# A nanobody loop and the surface around a methionine

A methionine sits on a helix of our target, the Activator of Hsp90 ATPase homologue 1/2-like C-terminal domain-containing protein. Nearby are several phenylalanines and a proline-bearing loop, and our nanobody meets this surface mostly through CDR3. All structures and binding outcomes here come from prediction, with nothing measured.

Target: MAKIKVEPGKLEILVEREFEAPRELVFKALTHPELYAQWVGPRGFSTTIETFEPRNGGFWRFIQKDQEDNEFVFHGVYHEVSPERIISTFEFEGLPEPGHVLLDTLKLKELPGNRTKLTDQSVFQSVEDRDGMMQSGMEQGIDESYERLDELLEKLKK

Starting nanobody: QVQLQESGGGLVQPGSSLRLSCAASGFTFSDYSMHWVRQAPGKGPEWVSIIRDDGITTNYATSVKGRFSISRDNPSKTLYLQMNSLRPEDSAVYYCARGGWFALLVLFMGDNSDYRGQGTQVTVSS

Predicted starting complex, target first:
């Protein structure tokens, strides 16, 4: 279960989650499109990767579809990709006004017992945008995505 | 608890005007941007307009720009939409929504029943 920290008046959302897998495997699941598409997003959504260049300066764009075939499109750029840290941007393309972008910093720390601690900091351009993301059901979506990641990691460990 | 209650809709002829109201309670209204969103039968939600908490900064969908005017009265916690030169394609249920742009994700990705107040029906027909 993810731990989520949202302080009033700050521009950030902080997420922590531990995984029962070595950091290399978690990093692979974050950076290989055939794996990424299997776990990202809430349950009941499917993900199609259009562009996925997980490297410094690379682009990414994916489409999520719900069970009614509604499409939700996201894109961003990677500033840094390494086994310890991924820095990237994130934008939802469905908003009527472009340019509502967050900066995401994801860190992976090795833990004893071939386990990994993931921390994710999302920094928004305004408190209003940050609070709006929290209203969107982000907590449940994060938990469901990371549960799907747990399941994928268990399959990969076999 | 956040409550938003829309009113002022009706059945009108093309070219008519209507003024919609949205009464807000359960939050500090003056701290939030406010949106109007509409949904025609069998279609997904369509964003209409935003007004910032300053009551001055506004924007509109291209389909309504020049015809609709959003305003707010922070002391009375009320949001307004003045709709002029109404067309049949403006027919929809109109909803108000609180928050920044990411709050609209609830309208586009979430279950609309968690978002819904009753809305107010606008029907423009000859």
């Amino acid at each position: 279960m993810a731990k989520i920290k949202v302080e009033p008046g700050k521009l950030e959302i902080l997420v922590e989650r531990e995984f029962e897998a070595p950091r290399e495997l978690v990093f692979k699941a974050l950076t290989h499109p055939e794996l990424y598409a299997q776990w990202v997003g809430p349950r009941g959504f499917s993900t199609t990767i259009e562009t996925f260049e997980p490297r410094n300066g690379g682009f990414w764009r994916f489409i999520q579809k719900d069970q009614e075939d509604n499409e939700f499109v996201f894109h961003g750029v990677y500033h840094e990709v390494s086994p310890e840290r991924i820095i990237s941007t994130f934008e939802f393309e469905g908003l009527p006004e472009p340019g509502h972008v967050l900066l995401d910093t994801l860190k992976l720390k090795e833990l004893p017992g071939n386990r990994t601690k993931l921390t994710d900091q999302s920094v928004f351009q305004s408190v209003e945008d940050r609070d709006g993301m929290m209203q969107s059901g982000m907590e449940q979506g994060i938990d469901e995505s990371y549960e799907r990641l747990d399941e994928l990691l268990e399959k990969l460990k076999k | 608890q956040v409550q938003l209650q829309e009113s002022g809709g009706g059945l009108v002829q093309p070219g008519s005007s209507l003024r919609l109201s949205c009464a807000a309670s359960g939050f500090t209204f003056s701290d939030y941007s406010m949106h109007w969103v509409r949904q025609a039968p069998g279609k997904g939600p369509e964003w209409v307009s935003i007004i910032r908490d300053d009551g001055i900064t506004t924007n509109y969908a291209t389909s309504v720009k020049g015809r609709f005017s959003i305003s707010r009265d922070n002391p009375s916690k009320t949001l307004y939409l003045q709709m002029n030169s109404l067309r049949p394609e403006d027919s929809a249920v109109y909803y108000c929504a609180r928050g920044g742009w990411f709050a609209l994700l609830v309208l586009f990705m979430g279950d609309n029943s968690d978002y819904r107040g009753q809305g107010t029906q606008v029907t423009v027909s000859s």

Numbering is sequential along each chain, without an antibody scheme. Every mutation is in the nanobody's CDR3, and each mutant is compared with the baseline, the best design so far.

## The helix and its neighboring side chains

Q: Binder G110 has no steady target contact. What does G110N do?

A: Predicted affinity rises, and the mutant becomes the baseline. N110 only grazes target G137, so the benefit may be indirect: binder F102 gains target L102, and binder V106 trades target S136 for M133 and Q135.

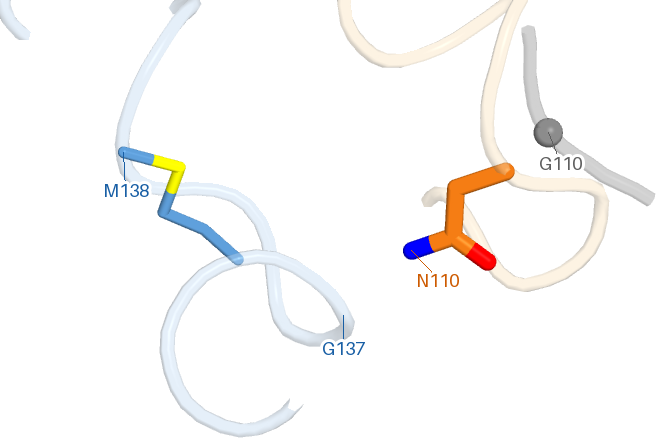
G110N near target G137 and M138, with the old residue gray, the new one orange and target residues blue. Throughout, dashed lines are the polar contacts of just the one model drawn; a bond that most other predictions lack is treated as absent in the text.

Q: V106 now rests on target M133 and Q135. How does the longer V106L fare?

A: Predicted affinity falls. Leucine keeps only Q135, suggesting that its shape fits the helix less well.

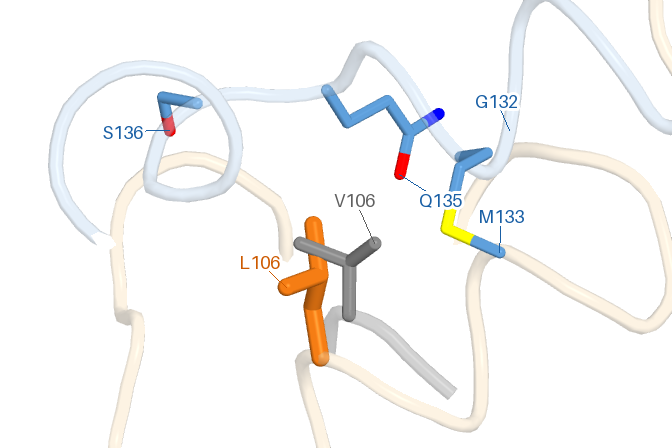
V106L beside target M133, Q135 and S136.

Q: Binder F102 lies against target F90, H100, L102, F124, D129 and M133. What about F102M?

A: Predicted affinity rises sharply, and the mutation is kept. Methionine retains H100, F124, D129 and M133, while binder D114 gains a hydrogen bond to target S136. A flexible chain may settle here more easily than a rigid ring.

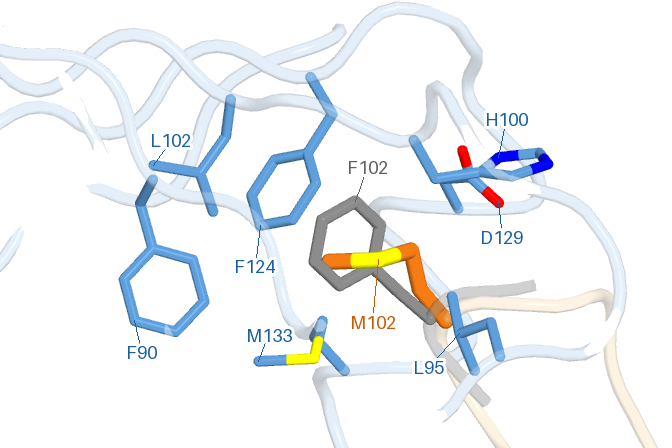
F102M among target H100, F124, D129 and M133.

Q: L105 touches target F74, F90, F92 and M133. Does moving its branch with L105I matter?

A: Predicted affinity holds about level, and leucine stays. Isoleucine contacts target F92, L95 and M133, apparently a comparable hydrophobic fit.

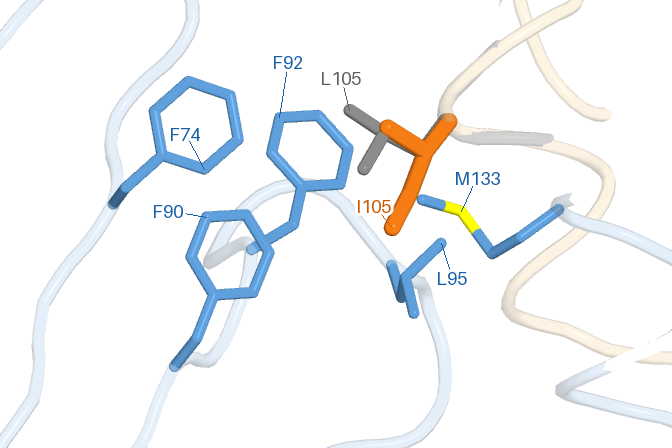
L105I with target F74, F90, F92, L95 and M133.

Q: N112 lightly brushes target S136 and Q140. What happens with N112Y?

A: The mutant's predicted affinity falls. Tyrosine finds no steady partner, and binder S113 and D114 lose hydrogen bonds to the target helix. The ring may displace this polar stretch.

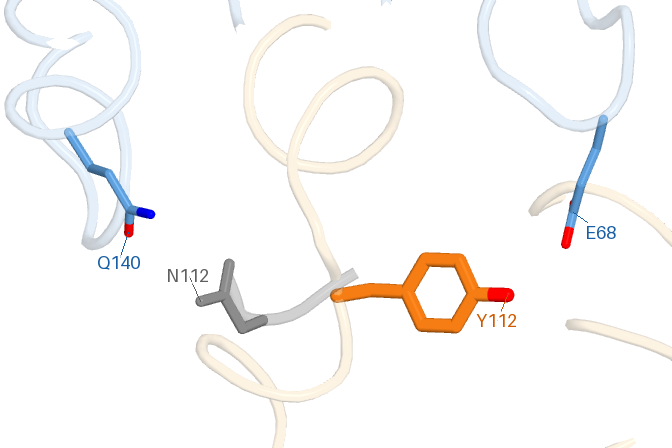
N112Y near target E68 and Q140.

## The proline loop and adjoining surface

Q: W101 lies against target P96, E97 and H100 and hydrogen-bonds to E97. What does W101R do?

A: Predicted affinity falls steeply, and the mutant cannot be placed reliably. Although E97 is acidic, a positive charge seems no substitute for the broad indole ring.

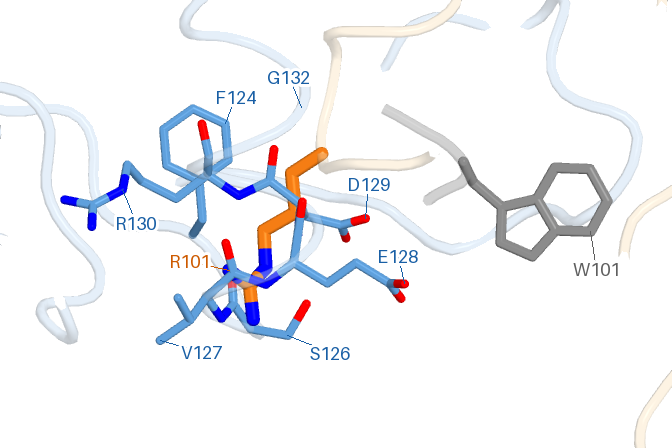
W101R laid onto the baseline pose, with target F124, E128 and D129.

Q: How does W101P fare against the same target P96, E97 and H100?

A: There is a large fall in predicted affinity. Proline touches only H100. It cannot donate the hydrogen bond to E97, and it may also constrain CDR3.

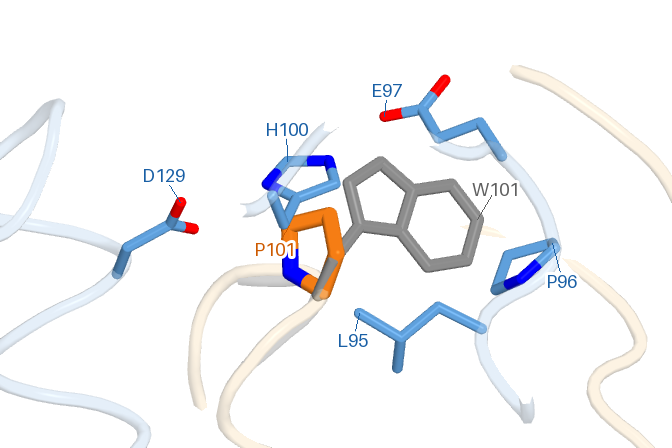
W101P beside target P96, E97 and H100.

Q: L104 leans on target L95. What follows from shortening it with L104V?

A: Predicted affinity falls a long way, with no dependable bound model. Valine may be too short to reach L95, or its branch may crowd the backbone.

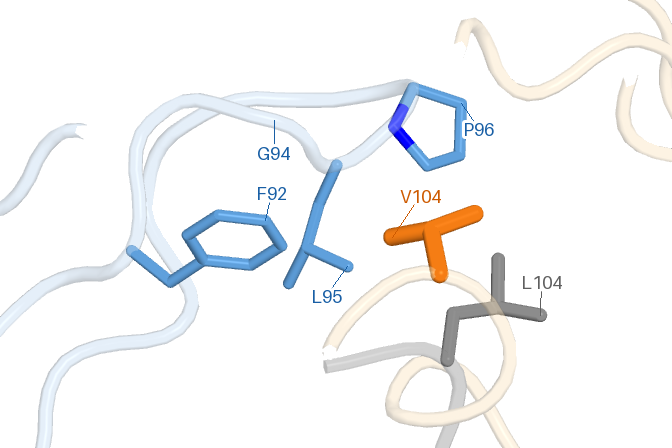
L104V near target F92, L95 and P96.

Q: What does L105A do where leucine meets target F74, F90, F92 and M133?

A: Predicted affinity falls sharply, leaving the binding geometry uncertain. Since isoleucine is tolerated, the likely requirement is hydrophobic bulk, which a methyl group cannot supply.

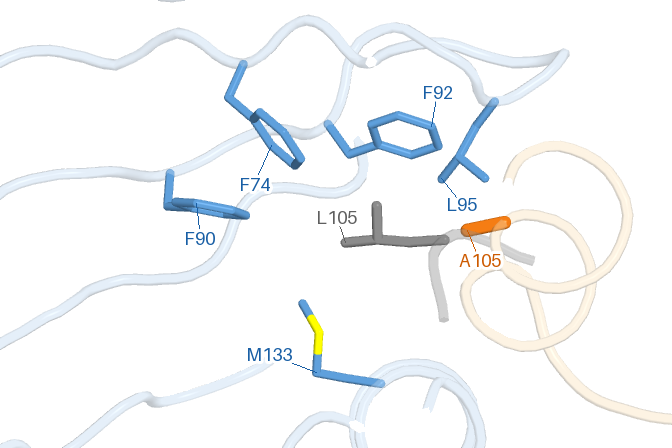
L105A among target F74, F90, F92 and M133.

Q: In this baseline, V106 touches target M133, Q135 and M138. What about V106K?

A: A steep fall in predicted affinity follows. Lysine keeps Q135 and M138 but loses M133, and binder D114 and Y115 lose hydrogen bonds to the target backbone. Charge beside the methionines may be costly.

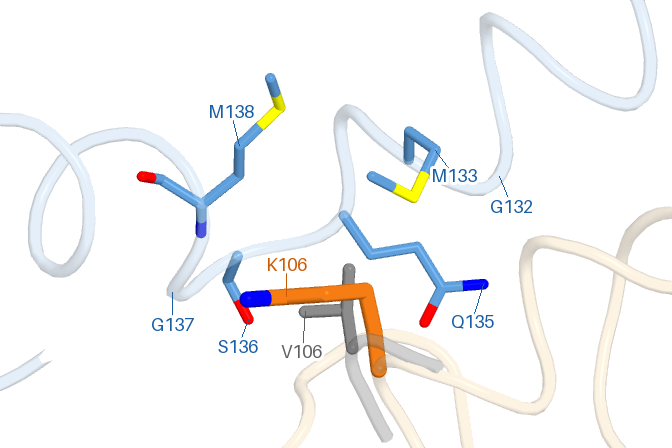
V106K beside target M133, Q135 and M138.

Q: S113 hydrogen-bonds to target Q135. Does the extra methyl of S113T matter?

A: Predicted affinity is essentially unchanged, so serine stays. Threonine makes no steady contact, suggesting that this bond contributes little.

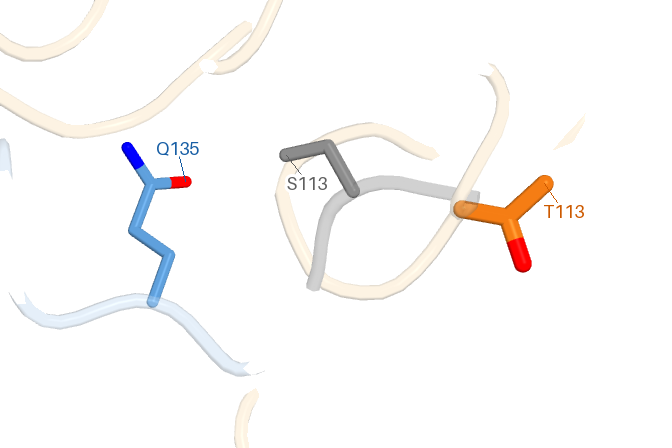
S113T next to target Q135.

Q: W101H puts a smaller ring where tryptophan meets target P96, E97 and H100. How does it compare?

A: Predicted affinity falls heavily. Histidine touches those residues and target L95, but lacks the E97 hydrogen bond. Tryptophan's combination of size and a well-placed donor probably matters.

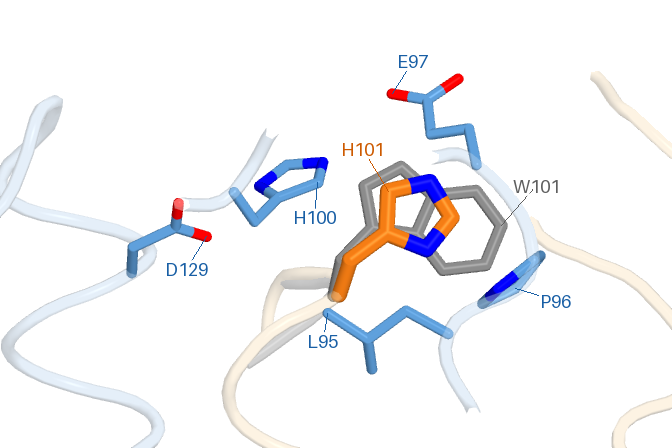
W101H with target L95, P96, E97 and H100.

## Between the helix and the phenylalanines

Q: V106A trims the side chain resting on target M133, Q135 and M138. What is the effect?

A: Predicted affinity falls. Alanine retains only Q135, apparently giving up the methionine contacts for too little in return.

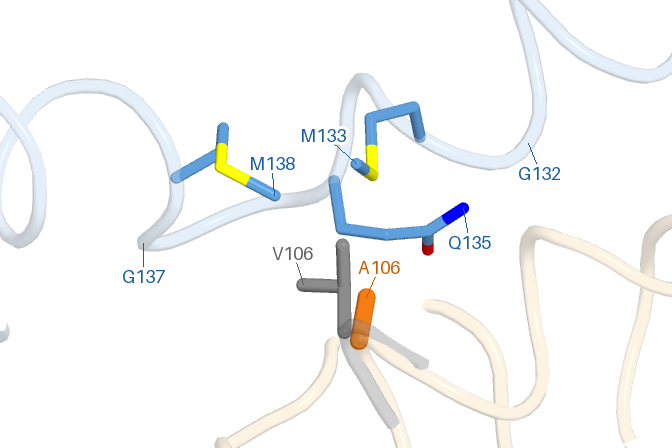
V106A near target M133, Q135 and M138.

Q: M109 nestles against target F45, F72 and F74. How does M109S fare?

A: Predicted affinity falls far below the baseline's, and no trustworthy complex emerges. Small, polar serine probably cannot cover these aromatic rings as methionine does.

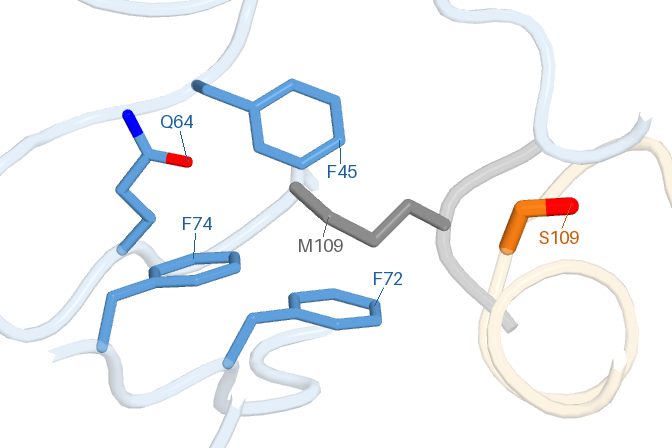
M109S with target F45, Q64, F72 and F74.

Q: What if L105R replaces the leucine touching target F74, F90, F92 and M133?

A: The fall in predicted affinity is large, and the pose is unresolved. Burying a charge among these nonpolar side chains is the likely penalty.

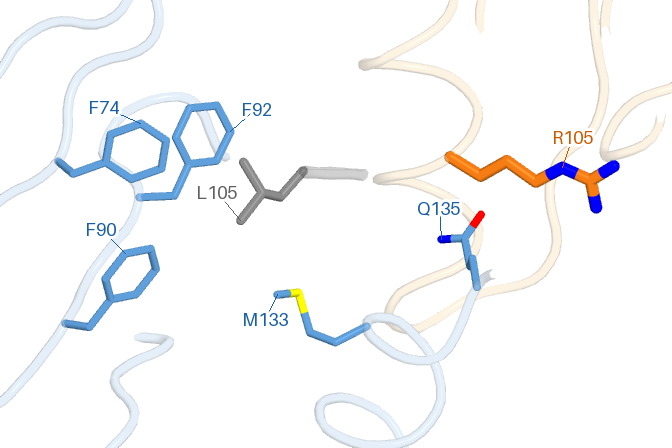
L105R laid onto the baseline pose, with target F74, F90, F92 and M133.

Q: D114 hydrogen-bonds to both the backbone and side chain of target S136. What does D114L change?

A: Predicted affinity falls. Leucine merely skims S136, and its side chain cannot form those bonds. Binder Y115 also loses its contacts with target G132 and M134, which may add to the cost.

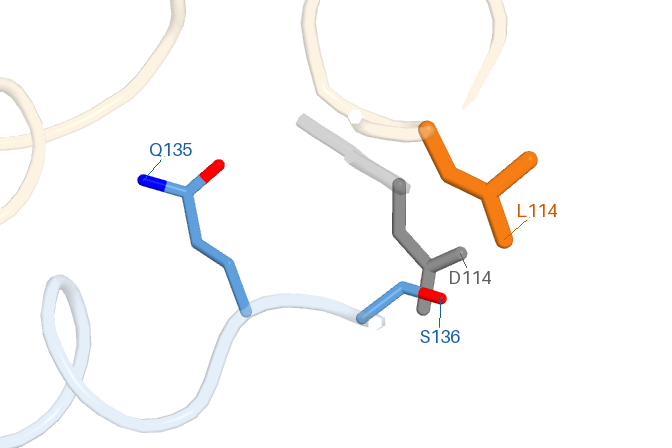
D114L beside target Q135 and S136.

Q: Binder M102 contacts target H100, F124, D129 and M133. What comes of M102Y?

A: Predicted affinity falls sharply. Yet tyrosine adds target F90, F92 and L95 and hydrogen-bonds to the target backbone, so its contacts alone do not explain the result. The ring may crowd its neighbors, since binder L105 loses target F90.

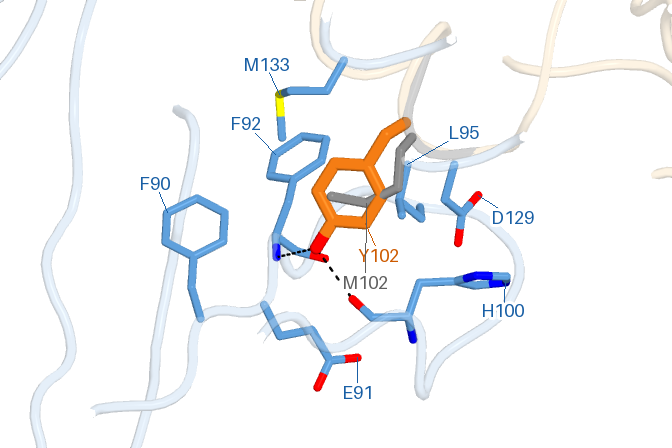
M102Y among target F90, F92, L95 and H100.

Q: V106G removes the side chain that meets target M133, Q135 and M138. What happens?

A: Predicted affinity rises, and glycine joins the baseline. Its backbone hydrogen-bonds to target S136, and binder R98 gains hydrogen bonds to target Q135, though binder R52 loses its salt bridge to target E97. Because alanine does worse than valine, small size alone is an unlikely explanation. Glycine may allow a backbone shape that the other residues cannot easily adopt.

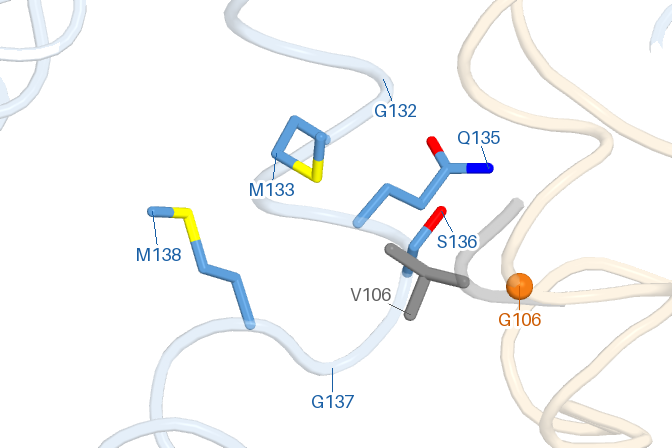
V106G beside target M133, Q135, S136 and M138.

## The whole interface

The best design carries G110N, F102M and V106G. Its predicted affinity is far above the starting nanobody's, and its interface is modelled with confidence.

Final nanobody: QVQLQESGGGLVQPGSSLRLSCAASGFTFSDYSMHWVRQAPGKGPEWVSIIRDDGITTNYATSVKGRFSISRDNPSKTLYLQMNSLRPEDSAVYYCARGGWMALLGLFMNDNSDYRGQGTQVTVSS

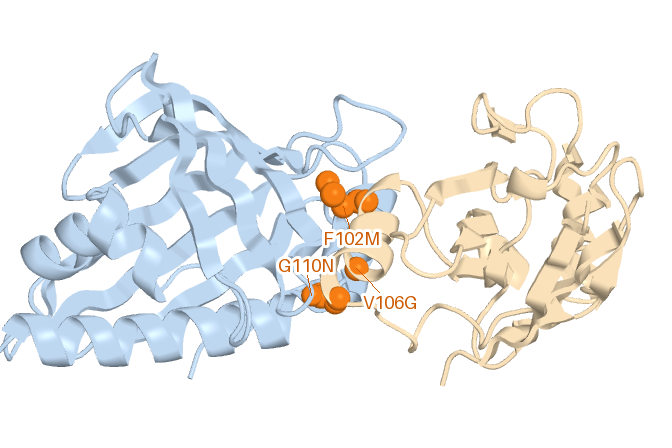
The final complex, with the target pale blue, the binder pale orange and side chains that differ from the start as orange spheres.

The predictions favor a hydrophobic CDR3 core with closely matched shapes. Binder W101 supplies a broad ring against target P96 and H100 and a hydrogen bond to E97. Position 102 does best with flexible methionine beside target F124 and M133. Leucine is preferred to valine at 104, leucine or isoleucine suits 105 near target F92, and binder M109 covers target F45, F72 and F74.

Along the helix, the models favor glycine at 106 and polar neighbors. In the final complex, binder N110 and N112 hydrogen-bond to the backbones of target S136 and Q135, respectively. The changes to avoid, by these predictions, are positive charge at 101, 105 or 106, smaller side chains at 101, 104, 105 or 109, aromatic rings at 102 or 112, and leucine at 106 or 114.